Scientist: The target is large ribosomal subunit protein uL29 from Caldisphaera, and the site is a helical face mixing leucines with charged residues. The binder is a 93-residue minibinder.

Target: MRHRKKRWKKVGKYKVKTAELRKMQREELEKTLKDTLSELSVLRHKSFTGSLDNPARIRQLRKNVARILTILNESKSR

Starting binder: SKSKEEYIADTKAILEKAMPKWPKETVDRFAQLAGLAVHIKMEKQEEKAAKGEGEHVSVADTITILIDILADQELPDRRPEIMKGVLEELAKQ

The two are predicted to dock like this:
């Protein structure tokens, strides 16, 4: 049985607003970054084997990584 | 272990060779962002290794993933060119 609909329904729930990220302490941002990269690594591996199960989730996780890195780089001393 | 600045410098060297015609500002931005993320990830792997968990994470693989993310976000039309250059440069090392 396919479960693609459940995976796609989670895409919008994982969007993280930049304003919320800016309120997080550095340690919390770093943890979120590491967790996001770990999940993305798993999903990217599945994408290389031709899986298209989570293309929108992969896109959202990549955007989240970019946002977190920009915020961490802005505060330099955090 | 390497410092944040050392990871940034390593990433910058790769980008300079992979994308020799990039403006310095673009190289510096990609290197700063990717190098920061590599540093954070490698610190966590060192903590796990100290606890005897023994997981090893490739720095080259991590750099590749992060440059791909940044290229897709900031220069999506050039992403294939960027990734080809980066992967070719990493293969030489």
């Amino acid at each position: 049985m396919r479960h693609r609909k459940k995976r796609w329904k989670k895409v919008g729930k994982y969007k993280v607003k930049t304003a919320e990220l800016r309120k997080m302490q550095r340690e919390e941002l770093e943890k979120t970054l590491k967790d996001t990269l770990s999940e993305l690594s798993v999903l990217r591996h599945k994408s290389f084997t031709g899986s298209l199960d989570n293309p929108a989730r992969i896109r959202q996780l990549r955007k989240n990584v970019a946002r977190i890195l920009t915020i961490l780089n802005e505060s330099k001393s955090r | 272990s390497k410092s944040k600045e050392e990871y940034i410098a390593d990433t910058k060297a790769i980008l300079e060779k992979a994308m020799p015609k990039w403006p310095k500002e673009t190289v510096d931005r990609f290197a700063q962002l990717a190098g920061l993320a590599v540093h954070i990830k490698m610190e966590k792997q060192e903590e796990k290794a100290a606890k005897g968990e023994g997981e090893h994470v490739s720095v080259a693989d991590t750099i590749t993933i992060l440059i791909d993310i940044l290229a897709d976000q900031e220069l999506p039309d050039r992403r294939p060119e960027i990734m080809k250059g980066v992967l070719e440069e990493l293969a030489k090392q």

Colleague: The structures and binding effects are all computed, not measured, and may be mistaken. Each mutant is built on the incumbent, the best binder so far, and compared with it.

Scientist: How does binding shift, if at all, with isoleucine in place of Ala37 and methionine in place of Ile40? The alanine touches target Leu69, and Ile40 touches target Glu30 and Leu33.

Colleague: Predicted binding shifts downward, with no reliable pose. The replacements may fit poorly, but their effects can't be separated.

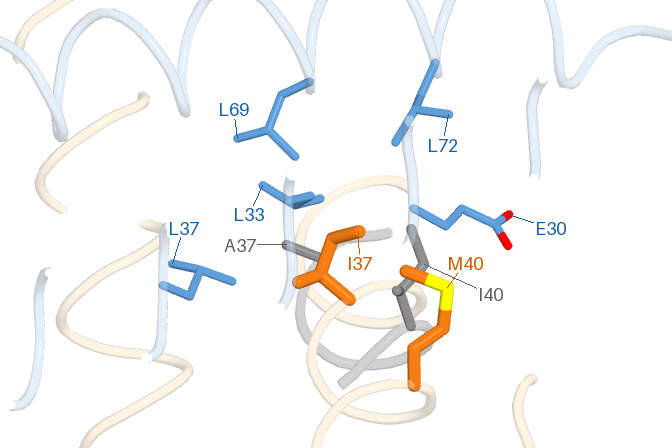
Isoleucine in place of Ala37 and methionine in place of Ile40, with old side chains gray, new ones orange, and target residues including Glu30, Leu33 and Leu69 blue. Throughout, dashed lines are the polar contacts of just the one model drawn; the text follows the consensus of the predictions, so the two can differ.

Scientist: Binder Ile69 rests against target Arg62 and Val65, and binder Asp72 forms a salt bridge with that arginine. Would leucine in place of Ile69 and glutamate in place of Asp72 hurt?

Colleague: Yes, they're predicted to hurt badly, leaving the pose uncertain. Both preserve chemical character, so shape or reach probably matters.

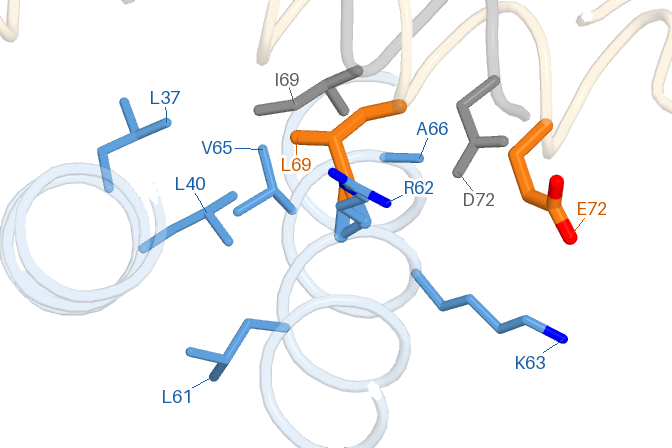
Leucine in place of Ile69 and glutamate in place of Asp72, near target Arg62 and Val65.

Scientist: Is complex formation favoured or disfavoured by glutamate in place of Lys48, which has no lasting target contact?

Colleague: Strongly favoured in the prediction, making this the incumbent. Glu48 forms salt bridges with target Lys31 and Lys34, despite target Asp35 nearby, probably turning repulsion into attraction. Binder Lys41 gains contacts with target Lys34 and Ser38, while some packing elsewhere is lost.

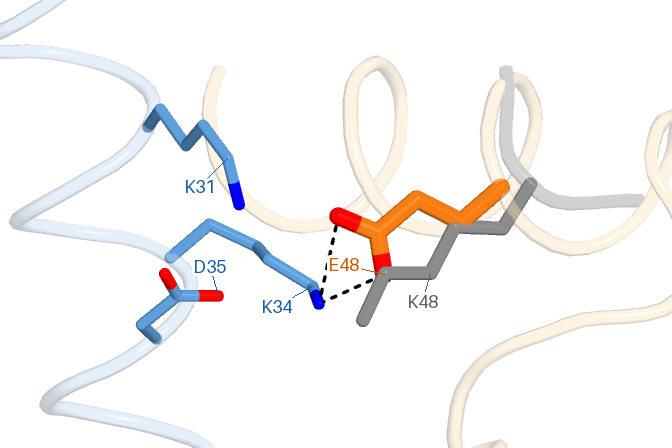
Glutamate in place of Lys48, near target Lys31, Lys34 and Asp35, with the old binder overlaid on the new pose.

Scientist: Is binding tighter or looser with aspartate in place of Ile69, which now touches target Arg62, Val65 and Ala66?

Colleague: Much looser, as modelled, with no dependable pose. Burying a charge against valine and alanine is probably costly, even beside an arginine.

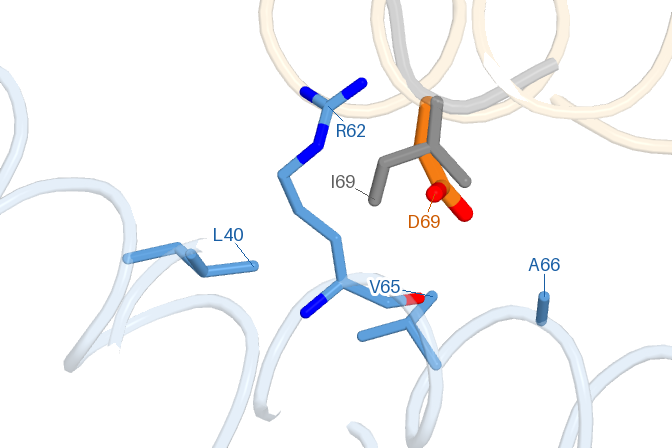
Aspartate in place of Ile69, overlaid on the earlier pose near target Arg62, Val65 and Ala66.

Scientist: How does binding shift with valine in place of Ala37, which lies against target Leu69?

Colleague: Sharply downward, by prediction. Val37 meets target Leu37 instead, and binder Lys41 loses its packing against target Lys34, Leu37 and Ser38. There seems to be little room for a branched side chain.

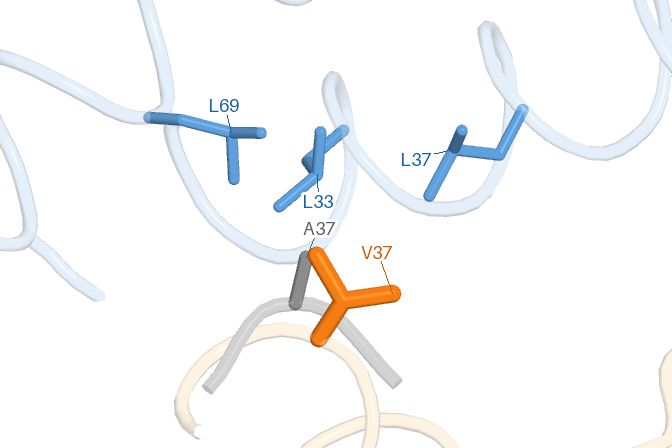
Valine in place of Ala37, near target Leu33, Leu37 and Leu69.

Scientist: Would aspartate in place of Ile69 and tryptophan in place of Asp72 hurt? Both original residues contact target Arg62.

Colleague: Yes, a large loss is expected, and no clear pose emerges. The aspartate is already damaging alone, so this says little about tryptophan.

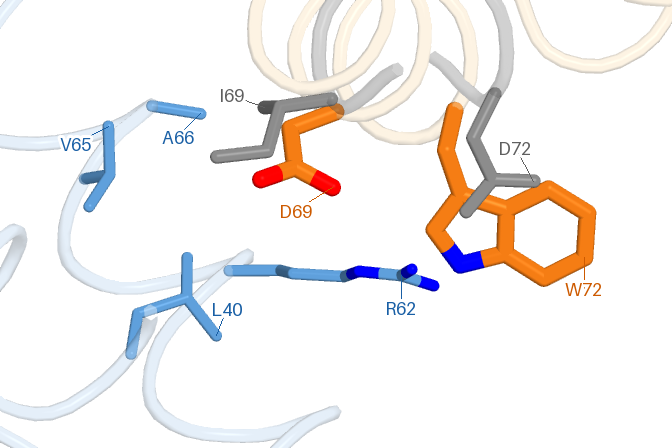
Aspartate in place of Ile69 and tryptophan in place of Asp72, near target Arg62 and Val65.

Scientist: Binder Leu33 touches target Asn73, and binder Ile69 covers the patch around target Val65. Do histidine in place of Leu33 and tyrosine in place of Ile69 favour or disfavour the complex?

Colleague: They're computed to disfavour it heavily. Tyrosine may be too bulky, but the pose is unreliable and histidine could contribute.

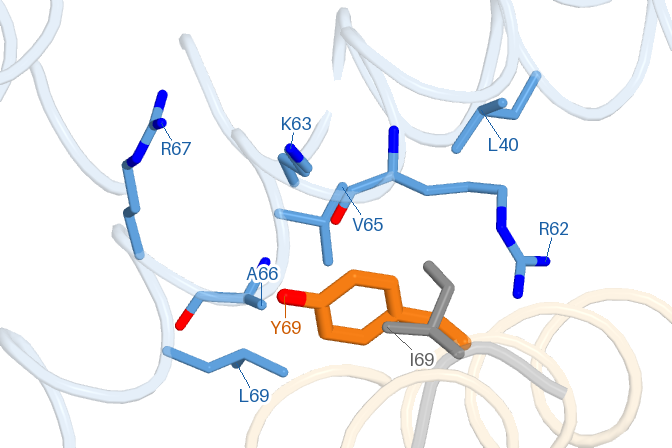
Tyrosine in place of Ile69, overlaid on the earlier pose near target Arg62, Val65 and Ala66.

Scientist: Is binding tighter or looser with lysine in place of Glu48 and valine in place of Thr64? The glutamate pairs with target Lys31 and Lys34, and the threonine grazes target Arg44.

Colleague: Predicted to be far looser. Val64 still only grazes that arginine, while Lys48 puts positive charge beside target Lys34, and binder Lys41 loses target Ser38. Repulsion is the likely cause, since this reverses the earlier beneficial mutation.

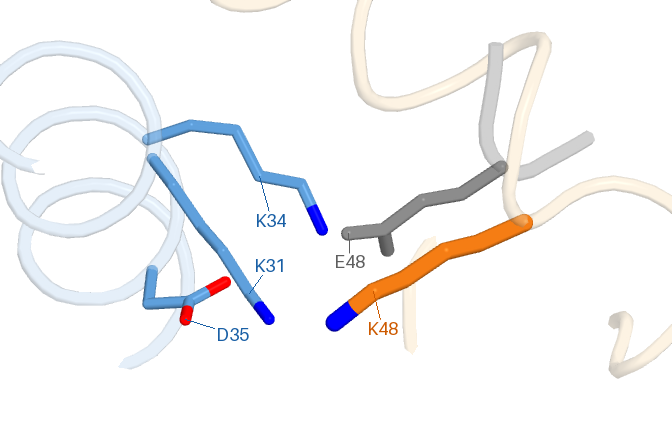
Lysine in place of Glu48, near target Lys31, Lys34 and Asp35.

Scientist: How does binding shift with glutamate in place of Gln73 and leucine in place of Glu74? The glutamine brushes target Ala66, and Glu74 has no consistent contact.

Colleague: It's predicted to fall steeply. Glu73 meets target Lys63 and Ala66, and Leu74 finds no steady partner. The binder moves, and its Lys41 loses target Lys34 and Ser38. That rearrangement may outweigh the new packing, though neither mutation is isolated.

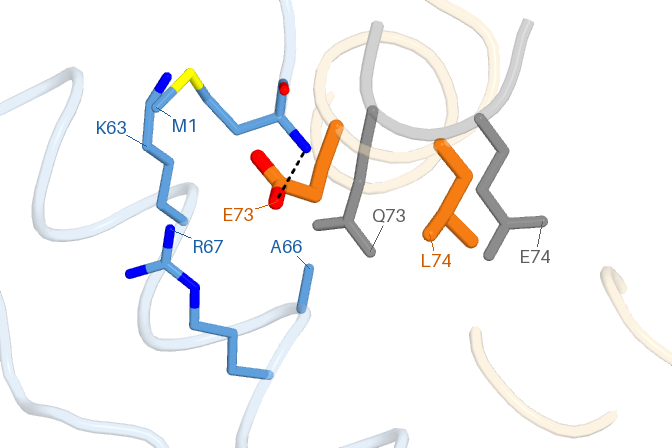
Glutamate in place of Gln73 and leucine in place of Glu74, near target Lys63 and Ala66, with the old binder overlaid on the new pose.

Scientist: Would histidine in place of Ile40, which sits against target Glu30 and Leu33, hurt?

Colleague: Yes, severely, in the prediction. No trustworthy pose results, but a polar ring plausibly suits the target's leucine less than isoleucine does.

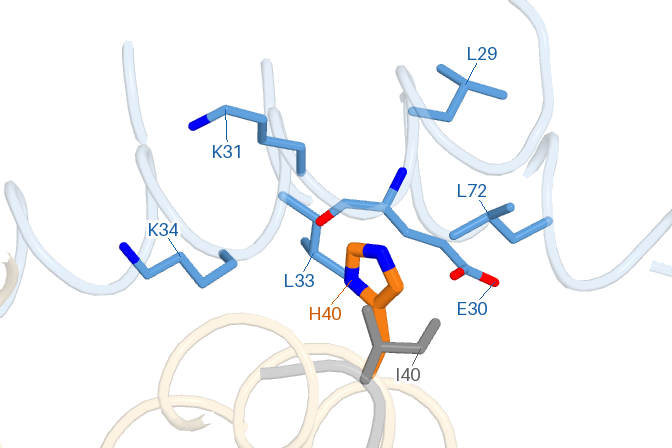
Histidine in place of Ile40, overlaid on the earlier pose near target Glu30 and Leu33.

Scientist: Is the complex favoured or disfavoured by that same mutation plus histidine in place of Lys44? The lysine pairs with target Glu27 and lies along target Glu30 and Lys34.

Colleague: Strongly disfavoured, as computed, again without a settled pose. His40 could account for that alone, so the effect of His44 is unclear.

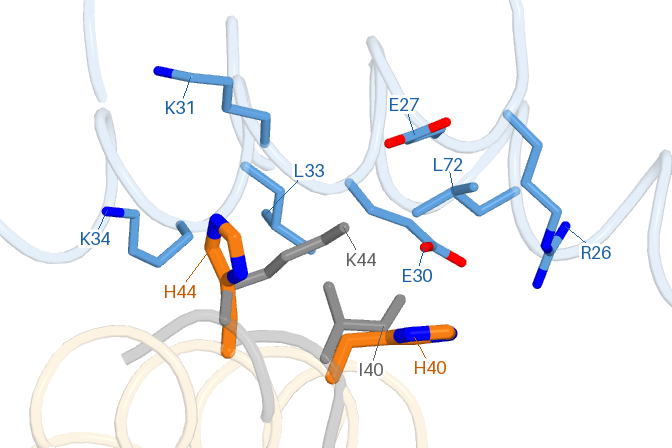
Histidines in place of Ile40 and Lys44, near target Glu27, Glu30, Leu33 and Lys34.

Scientist: Is the mutant with leucine in place of Ala37, the neighbour of target Leu69, tighter or looser?

Colleague: Expected to be much looser. Its placement is uncertain, but together with valine's result, it suggests that the helices approach too closely here for larger side chains.

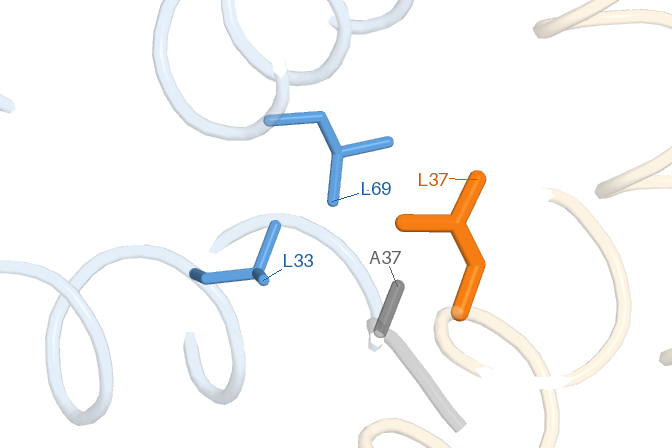
Leucine in place of Ala37, near target Leu33 and Leu69.

Scientist: How does binding shift with glutamine in place of Asp61, which lightly contacts target Ser41, Arg44 and His45?

Colleague: Modelled binding drops. Gln61 holds no steady contact, and the binder loses its hydrogen bond to target Ser38 and salt bridge to target Glu27. A negative charge near the arginine may help even with little direct contact.

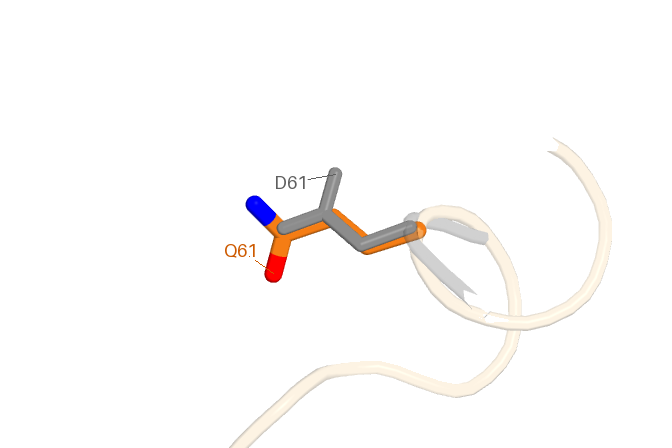
Glutamine in place of Asp61, with the old binder overlaid on the new pose and no target residue close enough to draw.

Scientist: Would leucine in place of Lys4 and valine in place of Lys41 hurt? Lys4 has no regular partner, while Lys41 touches target Lys34 and Leu37 and hydrogen-bonds to target Ser38.

Colleague: No, they're predicted to help, and both pass into the new incumbent. Leu4 skims target Lys76, and Val41 rests against target Lys34. Binder Gln32 gains a hydrogen bond to target Asn73, and binder Leu36 meets target Leu69 and Leu72. The binder's second helix may sit better, though neither mutation can take sole credit.

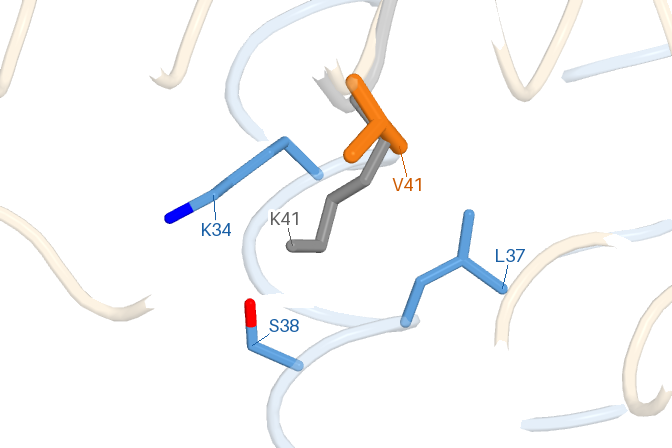
Valine in place of Lys41, near target Lys34, Leu37 and Ser38.

Scientist: Do proline in place of Leu4 and arginine in place of Glu55 favour or disfavour the complex? Leu4 skims target Lys76, and Glu55, in a loop, has a backbone hydrogen bond to target Lys34.

Colleague: Neither, by prediction, so the incumbent stays. Pro4 makes no lasting contact. Arg55 keeps the bond, probably because backbone bonds depend little on the side chain, and adds packing against target Ser38 and Val42.

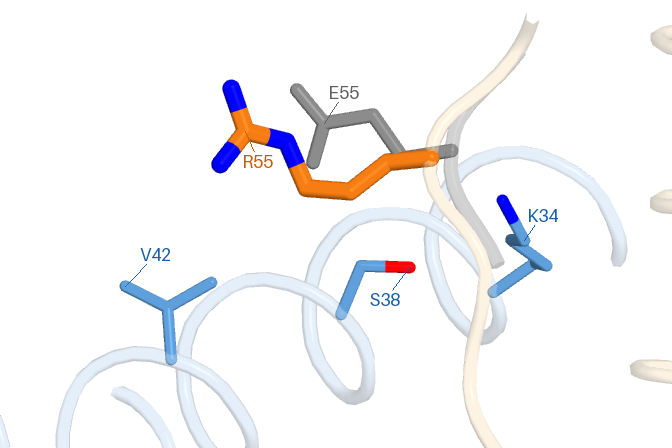
Arginine in place of Glu55, near target Lys34, Ser38 and Val42.

Scientist: Is binding tighter or looser with glutamine in place of Glu48, the partner of target Lys31 and Lys34?

Colleague: Neither; predicted affinity is about the same, and Glu48 stays. Gln48 hydrogen-bonds to target Lys34 and Asp35. Those bonds, and relief from repulsion by the aspartate, may offset the lost salt bridges.

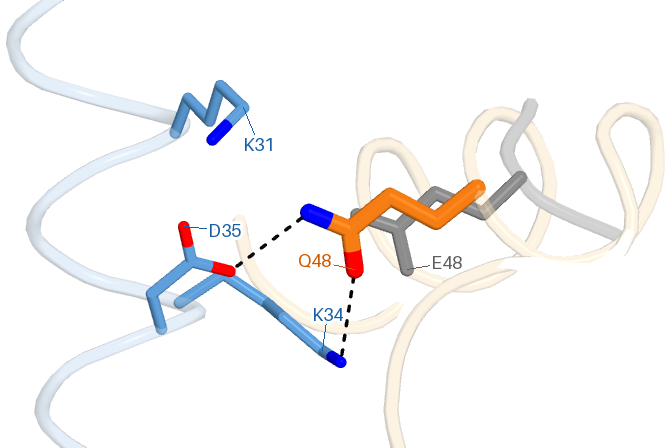
Glutamine in place of Glu48, near target Lys31, Lys34 and Asp35.

Scientist: How does binding shift with glutamine in place of Leu33 and glycine in place of Lys44? The leucine touches target Asn73, while the lysine now pairs with target Glu30 and lies against target Lys34.

Colleague: Far downward, as computed. Gln33 meets target Leu69, Gly44 hardly reaches target Lys34, and hydrogen bonds to target Asn73 and Lys34 disappear. Glycine removes a salt bridge and may destabilise the helix, but glutamine could share the blame.

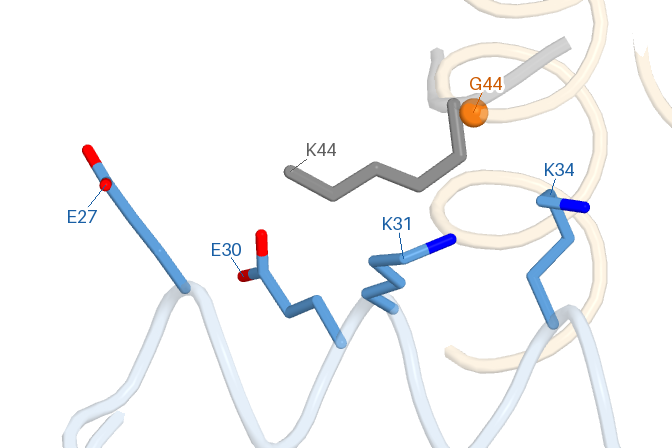
Glycine in place of Lys44, near target Glu30 and Lys34.

Scientist: Would tryptophan in place of Leu66 hurt? That leucine nestles among target Leu37, Val65 and Leu69.

Colleague: Yes, it's predicted to hurt greatly. Trp66 keeps those partners and adds target Leu33, but the binder loses its hydrogen bond to target Asn73 and salt bridge to target Glu30. The large ring may wedge the surfaces apart.

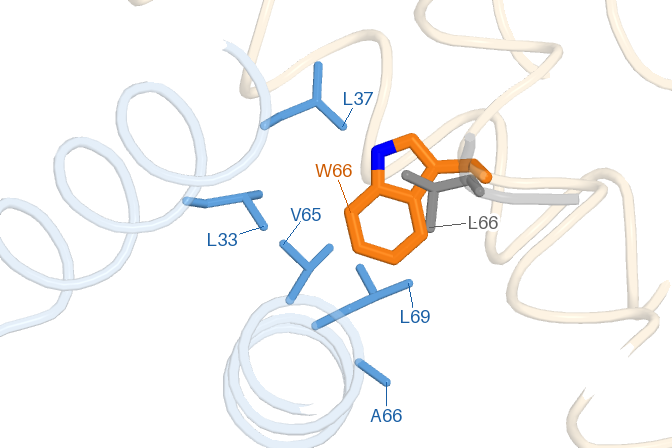
Tryptophan in place of Leu66, near target Leu33, Leu37, Val65 and Leu69.

Scientist: Is the complex favoured or disfavoured by methionine in place of Ile65, which contacts target Leu37, Leu40 and Ser41?

Colleague: Neither, in the model, so Ile65 stays. Met65 keeps those contacts and reaches target Arg44, which loses the salt bridge it has with binder Asp61 in the incumbent. The gain and loss may cancel.

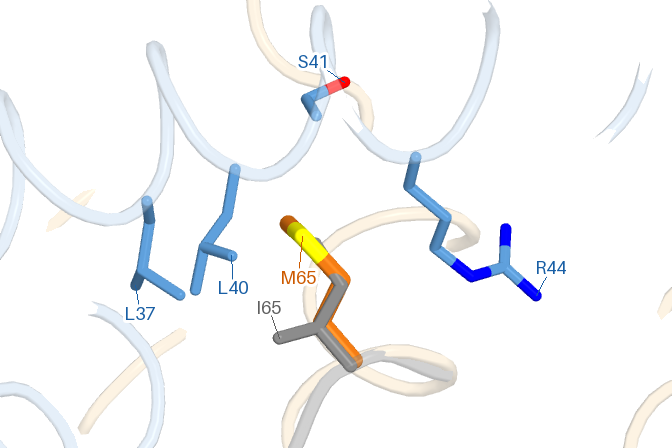
Methionine in place of Ile65, near target Leu37, Leu40, Ser41 and Arg44.

Scientist: Which design ranks best overall?

Colleague: The one with leucine in place of Lys4, valine in place of Lys41 and glutamate in place of Lys48. Its predicted binding is far better than the starting binder's, and its interface is modelled with confidence.

Final binder: SKSLEEYIADTKAILEKAMPKWPKETVDRFAQLAGLAVHIVMEKQEEEAAKGEGEHVSVADTITILIDILADQELPDRRPEIMKGVLEELAKQ

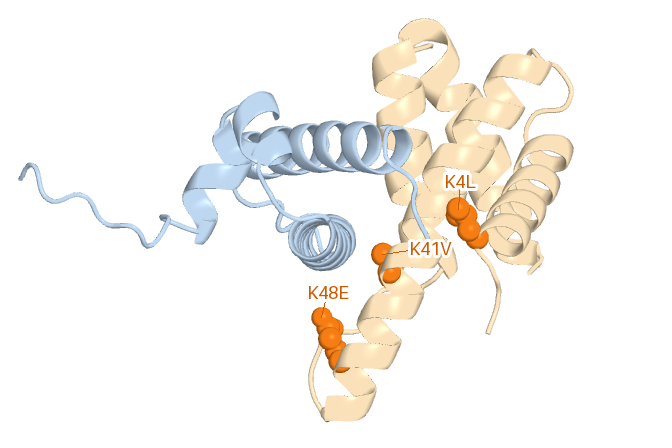
The final complex, with the target pale blue, the binder pale orange, and the changed side chains Leu4, Val41 and Glu48 as orange spheres.

Scientist: So what does this target want from a binder?

Colleague: The predictions favour a closely fitted nonpolar core on the binder's second and third helices. That means small Ala37, with medium aliphatic side chains at Leu36, Ile40, Leu66 and Ile69, facing the target's leucines and Val65. Binder position 65 accepts isoleucine or methionine.

Around that core, they favour glutamate or glutamine at binder position 48, near target Lys34. The best model also pairs binder Lys44 with target Glu30, binder Asp61 with target Arg44, and binder Asp68 and Asp72 with target Arg62, though of these only Asp61 is changed alone. Binder Leu4 and Val41 are supported only as a pair.

On the binder, the predictions argue against lysine at 48, larger residues at 37, histidine at 40, glutamine at 61, tryptophan at 66 and aspartate at 69. Fit and compatible charge appear to matter more than extra contacts.